# Side-chain substitutions in an antibody Fv against a Telluria group protein

The target is the gamma-butyrobetaine hydroxylase-like N-terminal domain-containing protein from the Telluria group.

Target sequence: MSIQSISNHPARGMLEIVLDSGASRTLTHATLREGCRCADCTALRRAGTPLQADGAIRLLAVEPVGAYGVQLVFSDRHDRGIYPWIYLEQLSDRAASGPPLP

Starting Fv, with heavy chain (HC) and light chain (LC) each numbered sequentially: VH: EVQLVESGGGLVQPGGSLRLSCAASGFTFSDFLINWVRQAPGKGLEWVGEINSKLGSYTTHYAESVKGRFTISRDDSKNSLYLQMNSLKTEDTAVYYCARAEWTRGSYYNPSAYEGPWGQGTTVTVSS VL: DIVMTQTPLSLSVTPGQPASISCKSSQSLDIDGDITALNWVLQKPGQSPQRLIYEASKRDSGVPDRFSGSGSGTDFTLKISRVEAEDVGVYYCMQDLRGLTFGQGTKLEIK

In silico complex, binder last:
């Protein structure tokens, strides 16, 4: 695993990810919300209506789920997404390199 | 070689206390969620509780049967896991195993290099 | 708490015949549409448990291909295409999404 720690910054609307190298990356709460891969959000993408998060969306809670990753709870009451640690790393790589989320 | 070695089991009277230890080697202990699992004589496997890694904020969870009586802790600097058992009951009689979580697609998981940590365990007997 | 229910609790199988074990969870074990937190574990007589299947359908290292797992969500199946004498023991399904919980176990015997 390349993630060493994560920190939520609600006022800034960002999640900070520190890698094993000591490097720091950030993900906006909107990026995280748009990246949800729960069944409902996946169905929306398959239907051609991908999520567009309001820039005011906030990540309210980060809850570990076993050894797999974290469950994210958002201010729009969406809490069905479990984000594997490797997926969070992948999202942070895309944000740092500039490609848009799929 | 990945190893988890349980110790500290013994004979104790109902209402007593006992502290189990699990010594880890051969892997980066702080990166892993660790479980306690027990098996009563002639019975199936039963989860006792877990403590998450540093990344998982060391969160703990317990089976209802032990909640409020058992406490899991870890000392990552000593590669050690602990189970403090208080108010012991005869139904707590079992072989106790510590078990490393096996899920990950990265550095925590390699199916060819790791088997579950089902070593010999340590026996706790709660009896008058 | 996630409850795991196995059926049957006992199987007696003629060598060379197939066996099938069902497992149901009280909650979905699916993660992000790709990963399923369901495992199959075998405890042979007098031995420590060993994992056979992870992520519902992936065989662990060294597990013969006569073992196959399937299912998603809440319904899972372990199949043994041709049972051999070395396959005797107790089979557990186990979720590792939120804590660990085990099914009651299915004892496989050779008849």
């Amino acid at each position: 695993m390349s993630i060493q720690s994560i920190s939520n910054h609600p006022a800034r609307g960002m999640l900070e990810i520190v890698l094993d190298s000591g490097a720091s990356r950030t993900l906006t709460h909107a990026t995280l919300r748009e990246g949800c891969r729960c069944a409902d959000c996946t169905a929306l993408r398959r239907a051609g209506t991908p999520l567009q998060a309001d820039g005011a969306i906030r990540l309210l809670a980060v809850e570990p789920v076993g050894a797999y990753g974290v469950q994210l709870v958002f201010s729009d009451r969406h809490d069905r997404g479990i984000y594997p640690w490797i997926y969070l790393e992948q999202l942070s790589d895309r944000a740092a390199s500039g490609p848009p989320l799929p | 070689e990945v190893q988890l070695v349980e110790s500290g089991g013994g004979l104790v009277q109902p209402g007593g206390s006992l502290r189990l230890s699990c010594a880890a080697s051969g892997f980066t202990f702080s990166d892993f969620l660790i479980n306690w699992v027990r098996q009563a004589p002639g019975k199936g496997l039963e989860w006792v509780g877990e403590i998450n890694s540093k990344l998982g904020s060391y969160t703990t969870h317990y089976a209802e049967s032990v909640k409020g009586r058992f406490t899991i802790s870890r000392d990552d600097s000593k590669n050690s896991l602990y189970l403090q058992m208080n108010s012991l009951k005869t139904e707590d009689t079992a072989v106790y195993y510590c078990a490393r979580a096996e899920w990950t697609r990265g550095s925590y998981y390699n199916p060819s290099a790791y088997e579950g940590p089902w070593g010999q365990g340590t026996t706790v007997t709660v009896s008058s | 708490d996630i409850v795991m229910t196995q059926t049957p609790l006992s199987l007696s199988v003629t060598p060379g015949q197939p066996a099938s074990i069902s497992c149901k969870s009280s909650q979905s074990l699916d993660i992000d549409g790709d990963i399923t937190a369901l495992n199959w574990v075998l405890q042979k007589p007098g031995q420590s448990p060993q994992r056979l299947i992870y992520e519902a359908s992936k065989r662990d290292s060294g597990v013969p291909d006569r073992f196959s797992g399937s299912g998603s969500g809440t319904d899972f199946t372990l199949k043994i295409s041709r049972v051999e004498a070395e396959d005797v023991g107790v089979y557990y399904c186990m979720q590792d999404l939120r804590g660990l919980t085990f099914g009651q176990g299915t004892k496989l015997e050779i008849k």

All structures and binding effects here are predicted, not measured, and may be mistaken.

Mutant 1. By the model's reckoning, the LC D96E variant is a weaker binder than the starting design. In CDR-L3, LC D96 lies against target Y68 and hydrogen-bonds to it. Glutamate keeps both interactions, while HC L55 loses contact with target S5. The extra methylene may disturb the fit, but the local contacts do not explain the decline.

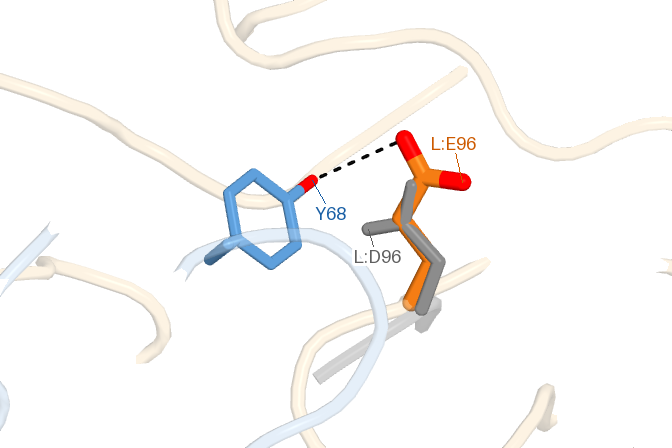
LC D96E beside target Y68, with the old side chain in gray, the new one in orange and the target in blue. These views use one predicted model apiece and draw its polar contacts as dashes; a bond that most other predictions lack is treated as absent in the text.

Mutant 2. Engineered into the starting design, LC I31V + LC R98V loosens predicted binding. In CDR-L1, the shorter LC V31 still meets target Y68 and I82 but no longer reaches P84. In CDR-L3, LC V98 gives up arginine's contact with target V65 and its hydrogen bond to Q71. The backbone hydrogen bond from LC L97 to target G66 also goes, and a new salt bridge from LC D34 to target R37 apparently fails to compensate. Neither substitution can be blamed alone.

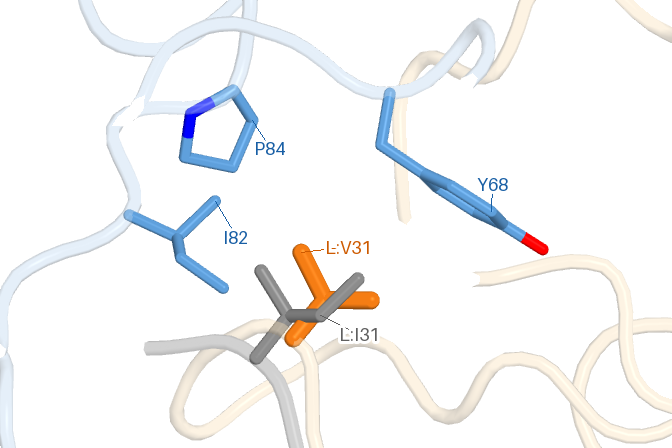
LC I31V with target Y68, I82 and P84.

Mutant 3. HC L33G likely makes the Fv a far looser binder than the starting design. The CDR-H1 leucine covers target G66 and A67, small residues that leave a partner to supply the bulk. Glycine presumably leaves that space empty, although the mutant cannot be placed reliably on the target.

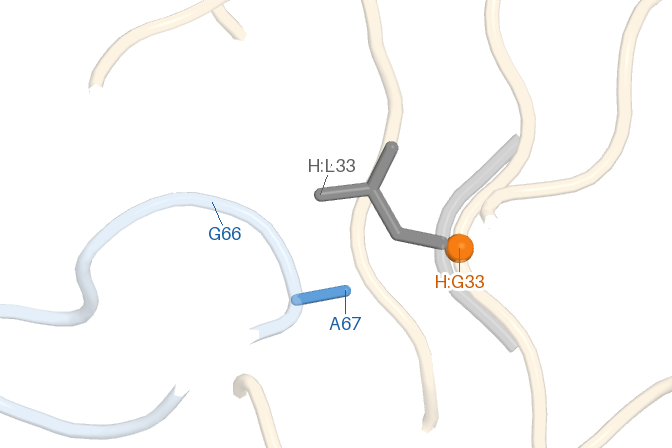
HC L33G with target G66 and A67, the mutant laid onto the earlier design's pose.

Mutant 4. After LC I31L, predicted binding remains comparable, and the starting design is retained. Leucine meets the same target residues as isoleucine, Y68, I82 and P84, suggesting that this patch accepts either branching pattern. Next door, LC D32 trades its salt bridge with target R37 and its contact with P84 for hydrogen bonds to the target backbone at R37, C38 and I82.

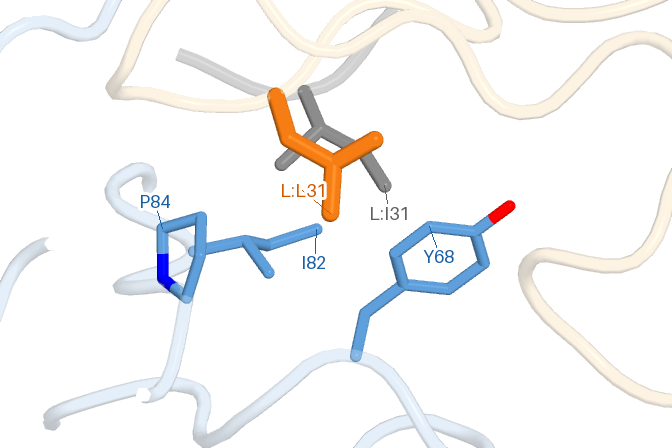
LC I31L with target Y68, I82 and P84.

Mutant 5. For HC L33F, the modelled interface is likely worse than that of the starting design. Phenylalanine still covers target G66 and A67, and HC W103 gains contact with target W85. However, HC N52 loses its hydrogen bond to the target G66 backbone, and LC I31 and LC D32 both leave target P84. The ring may be too bulky to let the surrounding loops seat as before.

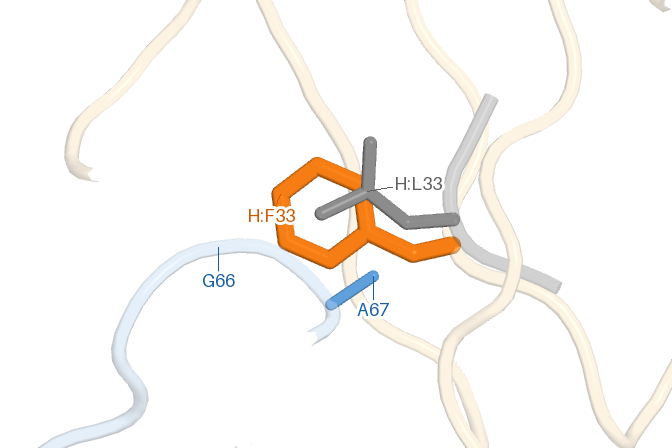
HC L33F with target G66 and A67.

Mutant 6. Consider HC L55M, which tends to worsen binding in the model. From CDR-H2, leucine touches target M1, I3, S5 and W85, whereas methionine keeps only I3 and W85. Both are hydrophobic, so shape is the probable cause: a flexible, unbranched chain seems to fill this site less well. The starting design stays in place.

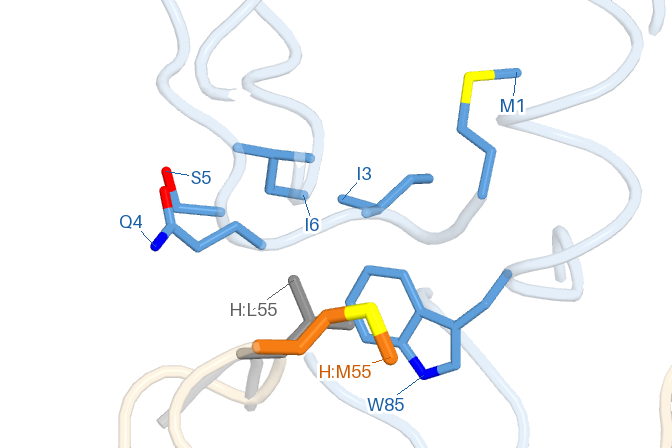
HC L55M with target M1, I3, Q4, S5, I6 and W85.

Mutant 7. By the model's reckoning, the LC D96F variant is a far weaker binder than the starting design. Phenylalanine cannot reproduce aspartate's hydrogen bond to target Y68, and it needs much more room. No dependable bound arrangement emerges, so its contacts are unknown. Taken with the glutamate result, this suggests a site suited to a short hydrogen-bond acceptor.

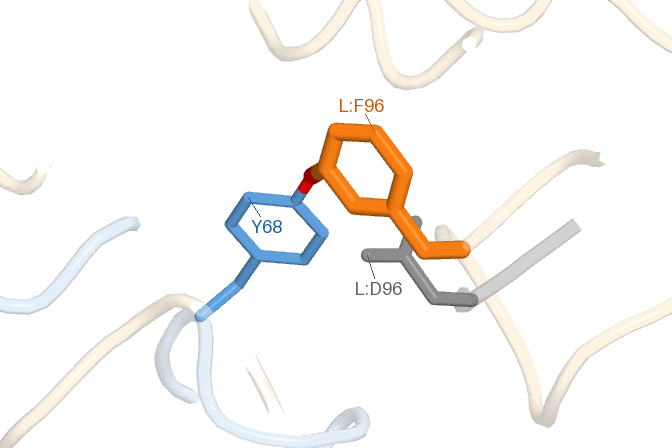
LC D96F with target Y68.

Mutant 8. Built into the starting design, HC G56F + LC D32Q is predicted to loosen binding. In CDR-H2, HC G56 only grazes target P64, while phenylalanine lies against P64, V70 and W85. In CDR-L1, LC Q32 stays on target R37 and P84 but lacks the charge for the salt bridge to R37. HC N52 also loses its hydrogen bond to target G66, HC L33 leaves target A67, and LC R98 leaves target V65. The new packing seems to come at the expense of established contacts, though the two substitutions' effects cannot be separated.

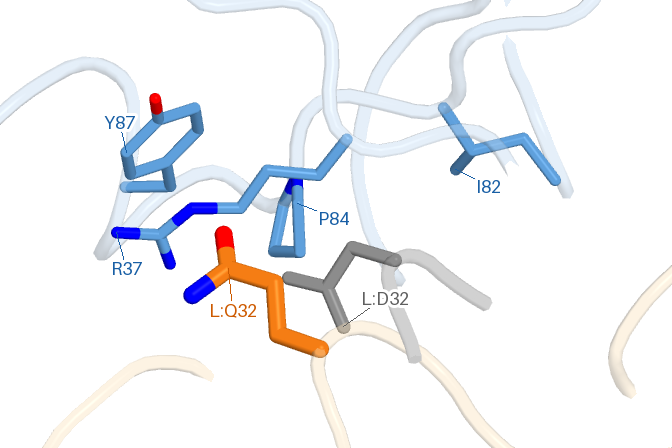
LC D32Q with target R37, I82, P84 and Y87.

Mutant 9. HC S107R + LC D32G likely makes the Fv a tighter binder than the starting design, and this mutant becomes the best design so far. In CDR-H3, HC R107 keeps serine's hydrogen bond to the target M1 backbone and adds a salt bridge to target E89. LC G32 surrenders the salt bridge to target R37 and now only brushes R37, I82 and P84. The gain could come from the new charge pair, from a more accommodating CDR-L1, or from both.

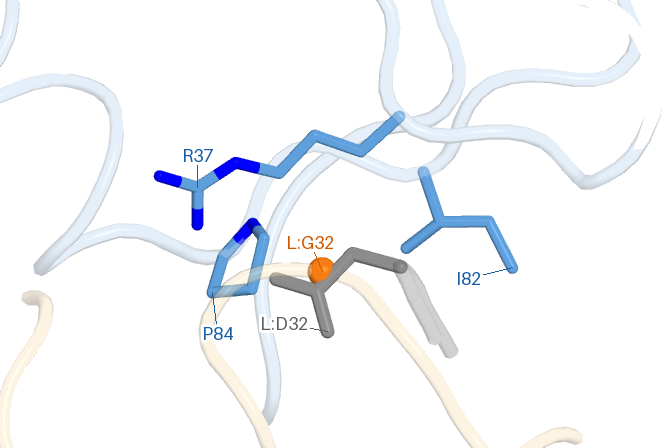
LC D32G with target R37, I82 and P84.

Mutant 10. After HC G106Y, computed binding remains comparable to that of the best design so far. Neither glycine nor tyrosine makes a lasting target contact from this CDR-H3 position, which probably explains why so large a change in size matters so little. Glycine is kept.

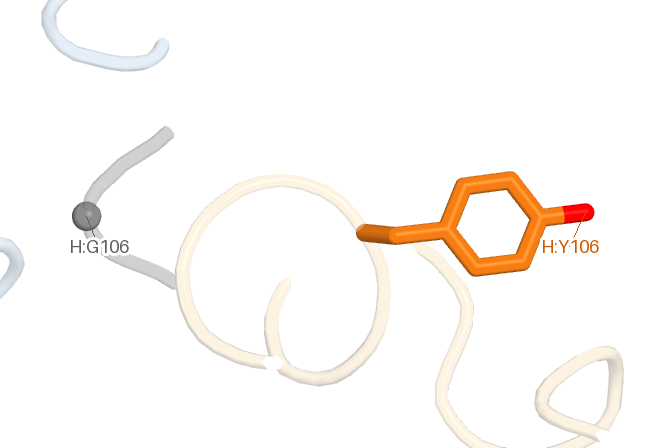
HC G106Y, with the earlier binder laid onto the new pose and no target residue near enough to draw.

Mutant 11. For LC A37F, the modelled interface is likely far worse than that of the best design so far. This CDR-L1 alanine sits against target Y68. Phenylalanine also touches Y68, but the Fv shifts on the target, and packing is lost between LC D96 and target Y68, LC I35 and target P84, and HC L55 and target S5. The site appears to have room for a methyl group but not a ring.

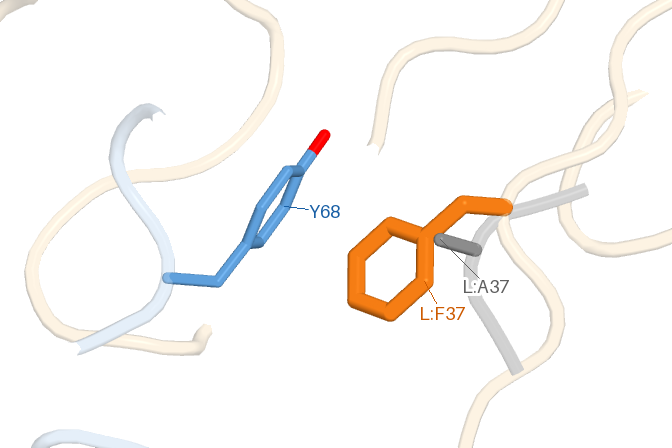
LC A37F with target Y68.

Mutant 12. Consider HC S57F, which tends to improve predicted binding over the best design so far and is carried forward. The CDR-H2 serine has no persistent target contact, whereas phenylalanine reaches target I6, V62 and P64. These nonpolar side chains suit an aromatic ring, and covering them plausibly supplies the gain. Here the added bulk displaces no contacts elsewhere.

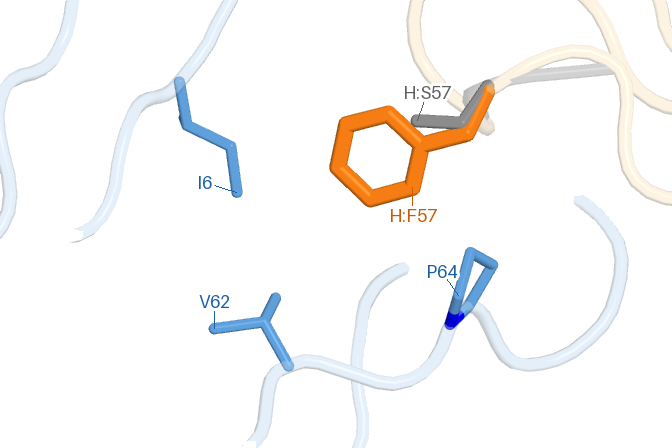
HC S57F with target I6, V62 and P64.

Mutant 13. By the model's reckoning, the HC L55I variant binds more weakly than the best design so far. In this background, leucine rests on target S5 and W85. Isoleucine keeps W85 but exchanges S5 for target I3 and Q4. Methionine also lost S5, so leucine's particular shape may matter more than hydrophobicity alone.

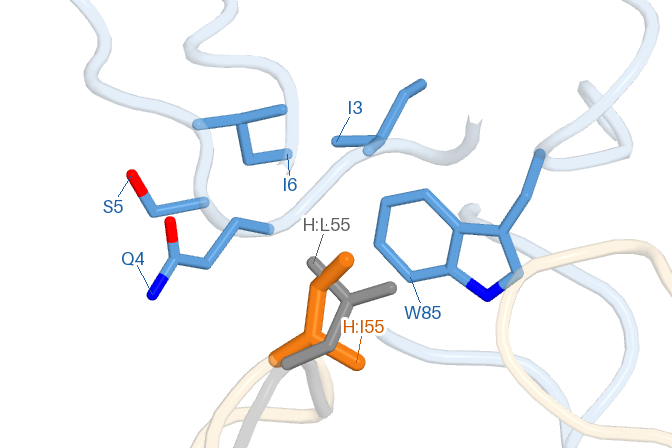
HC L55I with target I3, Q4, S5, I6 and W85.

Mutant 14. Engineered into the best design so far, HC R107Q preserves predicted binding but is not adopted. Glutamine loses the salt bridge to target E89 and finds no stable contact in its place. That bridge therefore seems dispensable in this background, a reason for caution in crediting arginine with the gain in mutant 9.

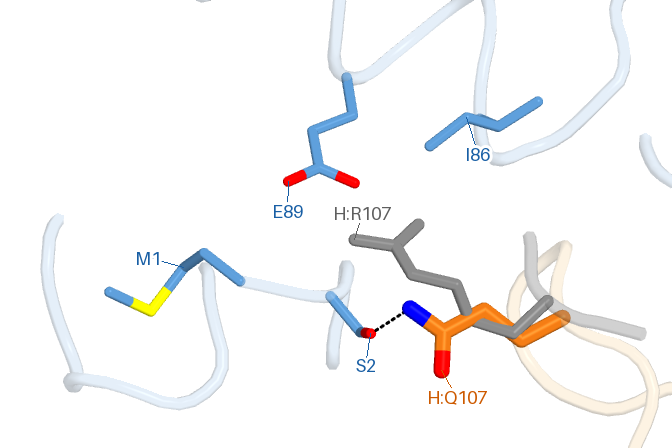
HC R107Q with target M1, S2, I86 and E89.

Mutant 15. HC L33M + HC R107Y likely makes the Fv a looser binder than the best design so far. HC M33 touches target G66 but not A67, and HC Y107 replaces the salt bridge to target E89 with packing against I86. HC R105 also loses its contact with target S2 and its salt bridge to D20. Since glutamine is tolerated at HC 107, the losses at target A67, S2 and D20 are likelier causes than that at E89, but neither substitution is tested alone.

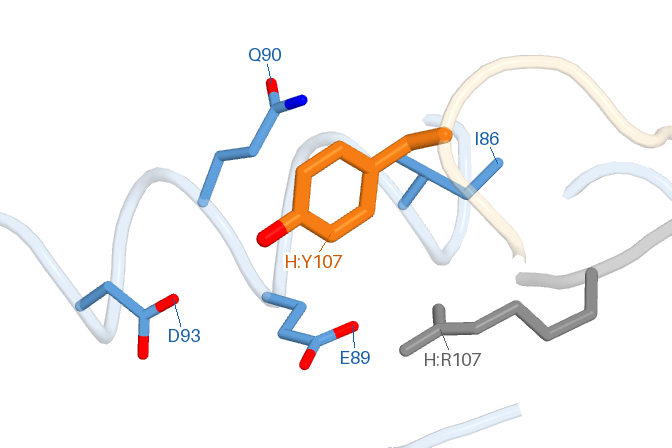
HC R107Y with target I86, E89, Q90 and D93, the earlier binder laid onto the new pose.

Mutant 16. After HC R105W, predicted binding deteriorates relative to the best design so far. This CDR-H3 arginine lies against target S2 and forms a salt bridge with D20. Tryptophan keeps the S2 contact but cannot pair with the negative charge, and a new contact between HC R107 and target I86 apparently does not make up the difference. The bridge to target D20 seems more valuable than the one to E89.

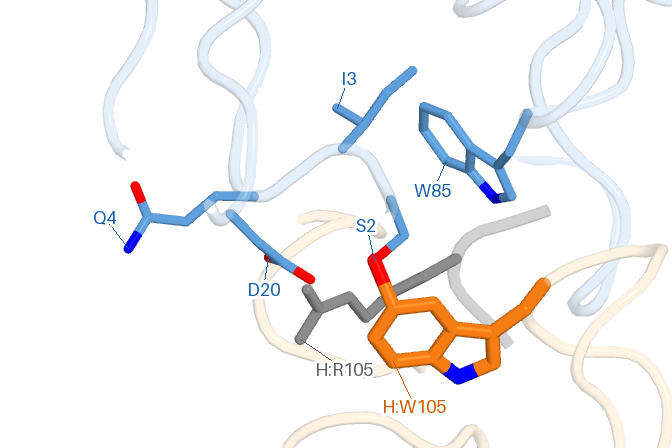
HC R105W with target S2, I3, Q4, D20 and W85.

Mutant 17. For HC T104S, the modelled interface is likely better than that of the best design so far, and the substitution is kept. Neither threonine nor serine holds a contact with the target, but both CDR-H3 neighbours gain hydrogen bonds: HC W103 to target Y68, and HC R105 to the backbone of target I3. Removing threonine's branching methyl group may let the loop settle into a more favorable conformation.

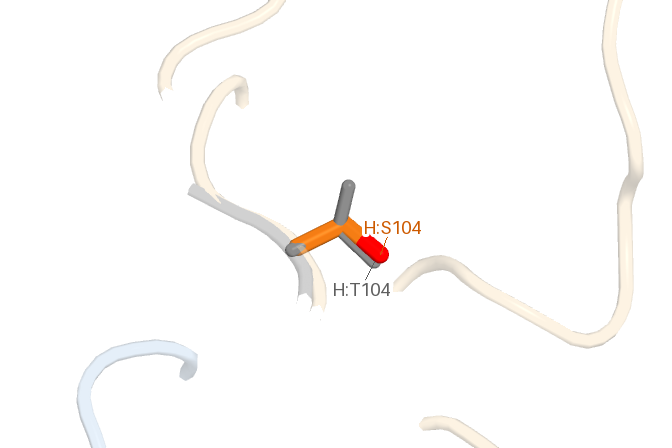
HC T104S, with no target residue near enough to draw.

The best design overall is mutant 17, which carries HC S57F + HC T104S + HC S107R + LC D32G. It is predicted to bind far better than the starting design, and its interface is modelled with confidence.

Final sequence: VH: EVQLVESGGGLVQPGGSLRLSCAASGFTFSDFLINWVRQAPGKGLEWVGEINSKLGFYTTHYAESVKGRFTISRDDSKNSLYLQMNSLKTEDTAVYYCARAEWSRGRYYNPSAYEGPWGQGTTVTVSS VL: DIVMTQTPLSLSVTPGQPASISCKSSQSLDIGGDITALNWVLQKPGQSPQRLIYEASKRDSGVPDRFSGSGSGTDFTLKISRVEAEDVGVYYCMQDLRGLTFGQGTKLEIK

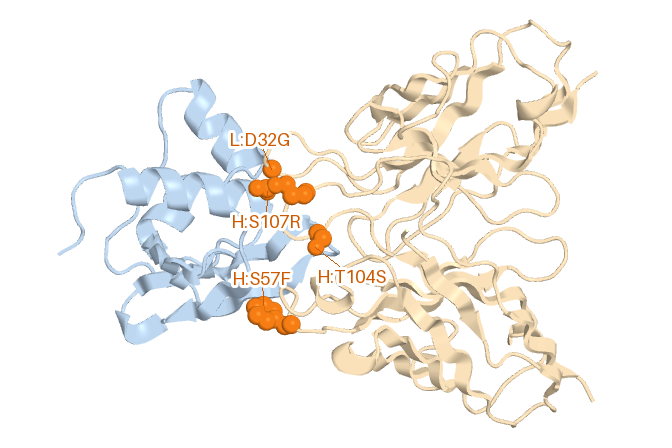
The final complex, with the target in pale blue, the binder in pale orange and side chains that differ from the start as orange spheres.

The predictions favor a binder that fits closely around target V65 to Y68. Target Y68 is enclosed by LC I31, LC I35, LC A37, LC D96 and HC W103, the last two also hydrogen-bonding to it. This arrangement favors a small side chain at LC 37, aspartate at LC 96, and isoleucine or leucine at LC 31. Leucine at HC 33 suits target G66 and A67 better than glycine or phenylalanine does. HC N52 and LC L97 hold the target G66 backbone, while the long side chain of LC R98 meets target V65 and hydrogen-bonds to Q71, although none of these three is varied alone.

Around this core, the predictions favor leucine at HC 55 against target S5 and W85, an aromatic ring at HC 57 against target I6 and P64, and a positive charge at HC 105 opposite target D20. Serine is preferred to threonine at HC 104, apparently for its effect on its neighbours. HC 106 accepts tyrosine, HC 107 accepts glutamine, and the best design does without a salt bridge from LC 32.

The changes to avoid are bulky rings at LC 37 or LC 96, removal of the HC 33 side chain, and loss of the HC R105 charge. Even conservative exchanges at HC 55 and LC 96 weaken predicted binding. Added bulk is favored where it reaches uncovered nonpolar surface and leaves the existing contacts intact.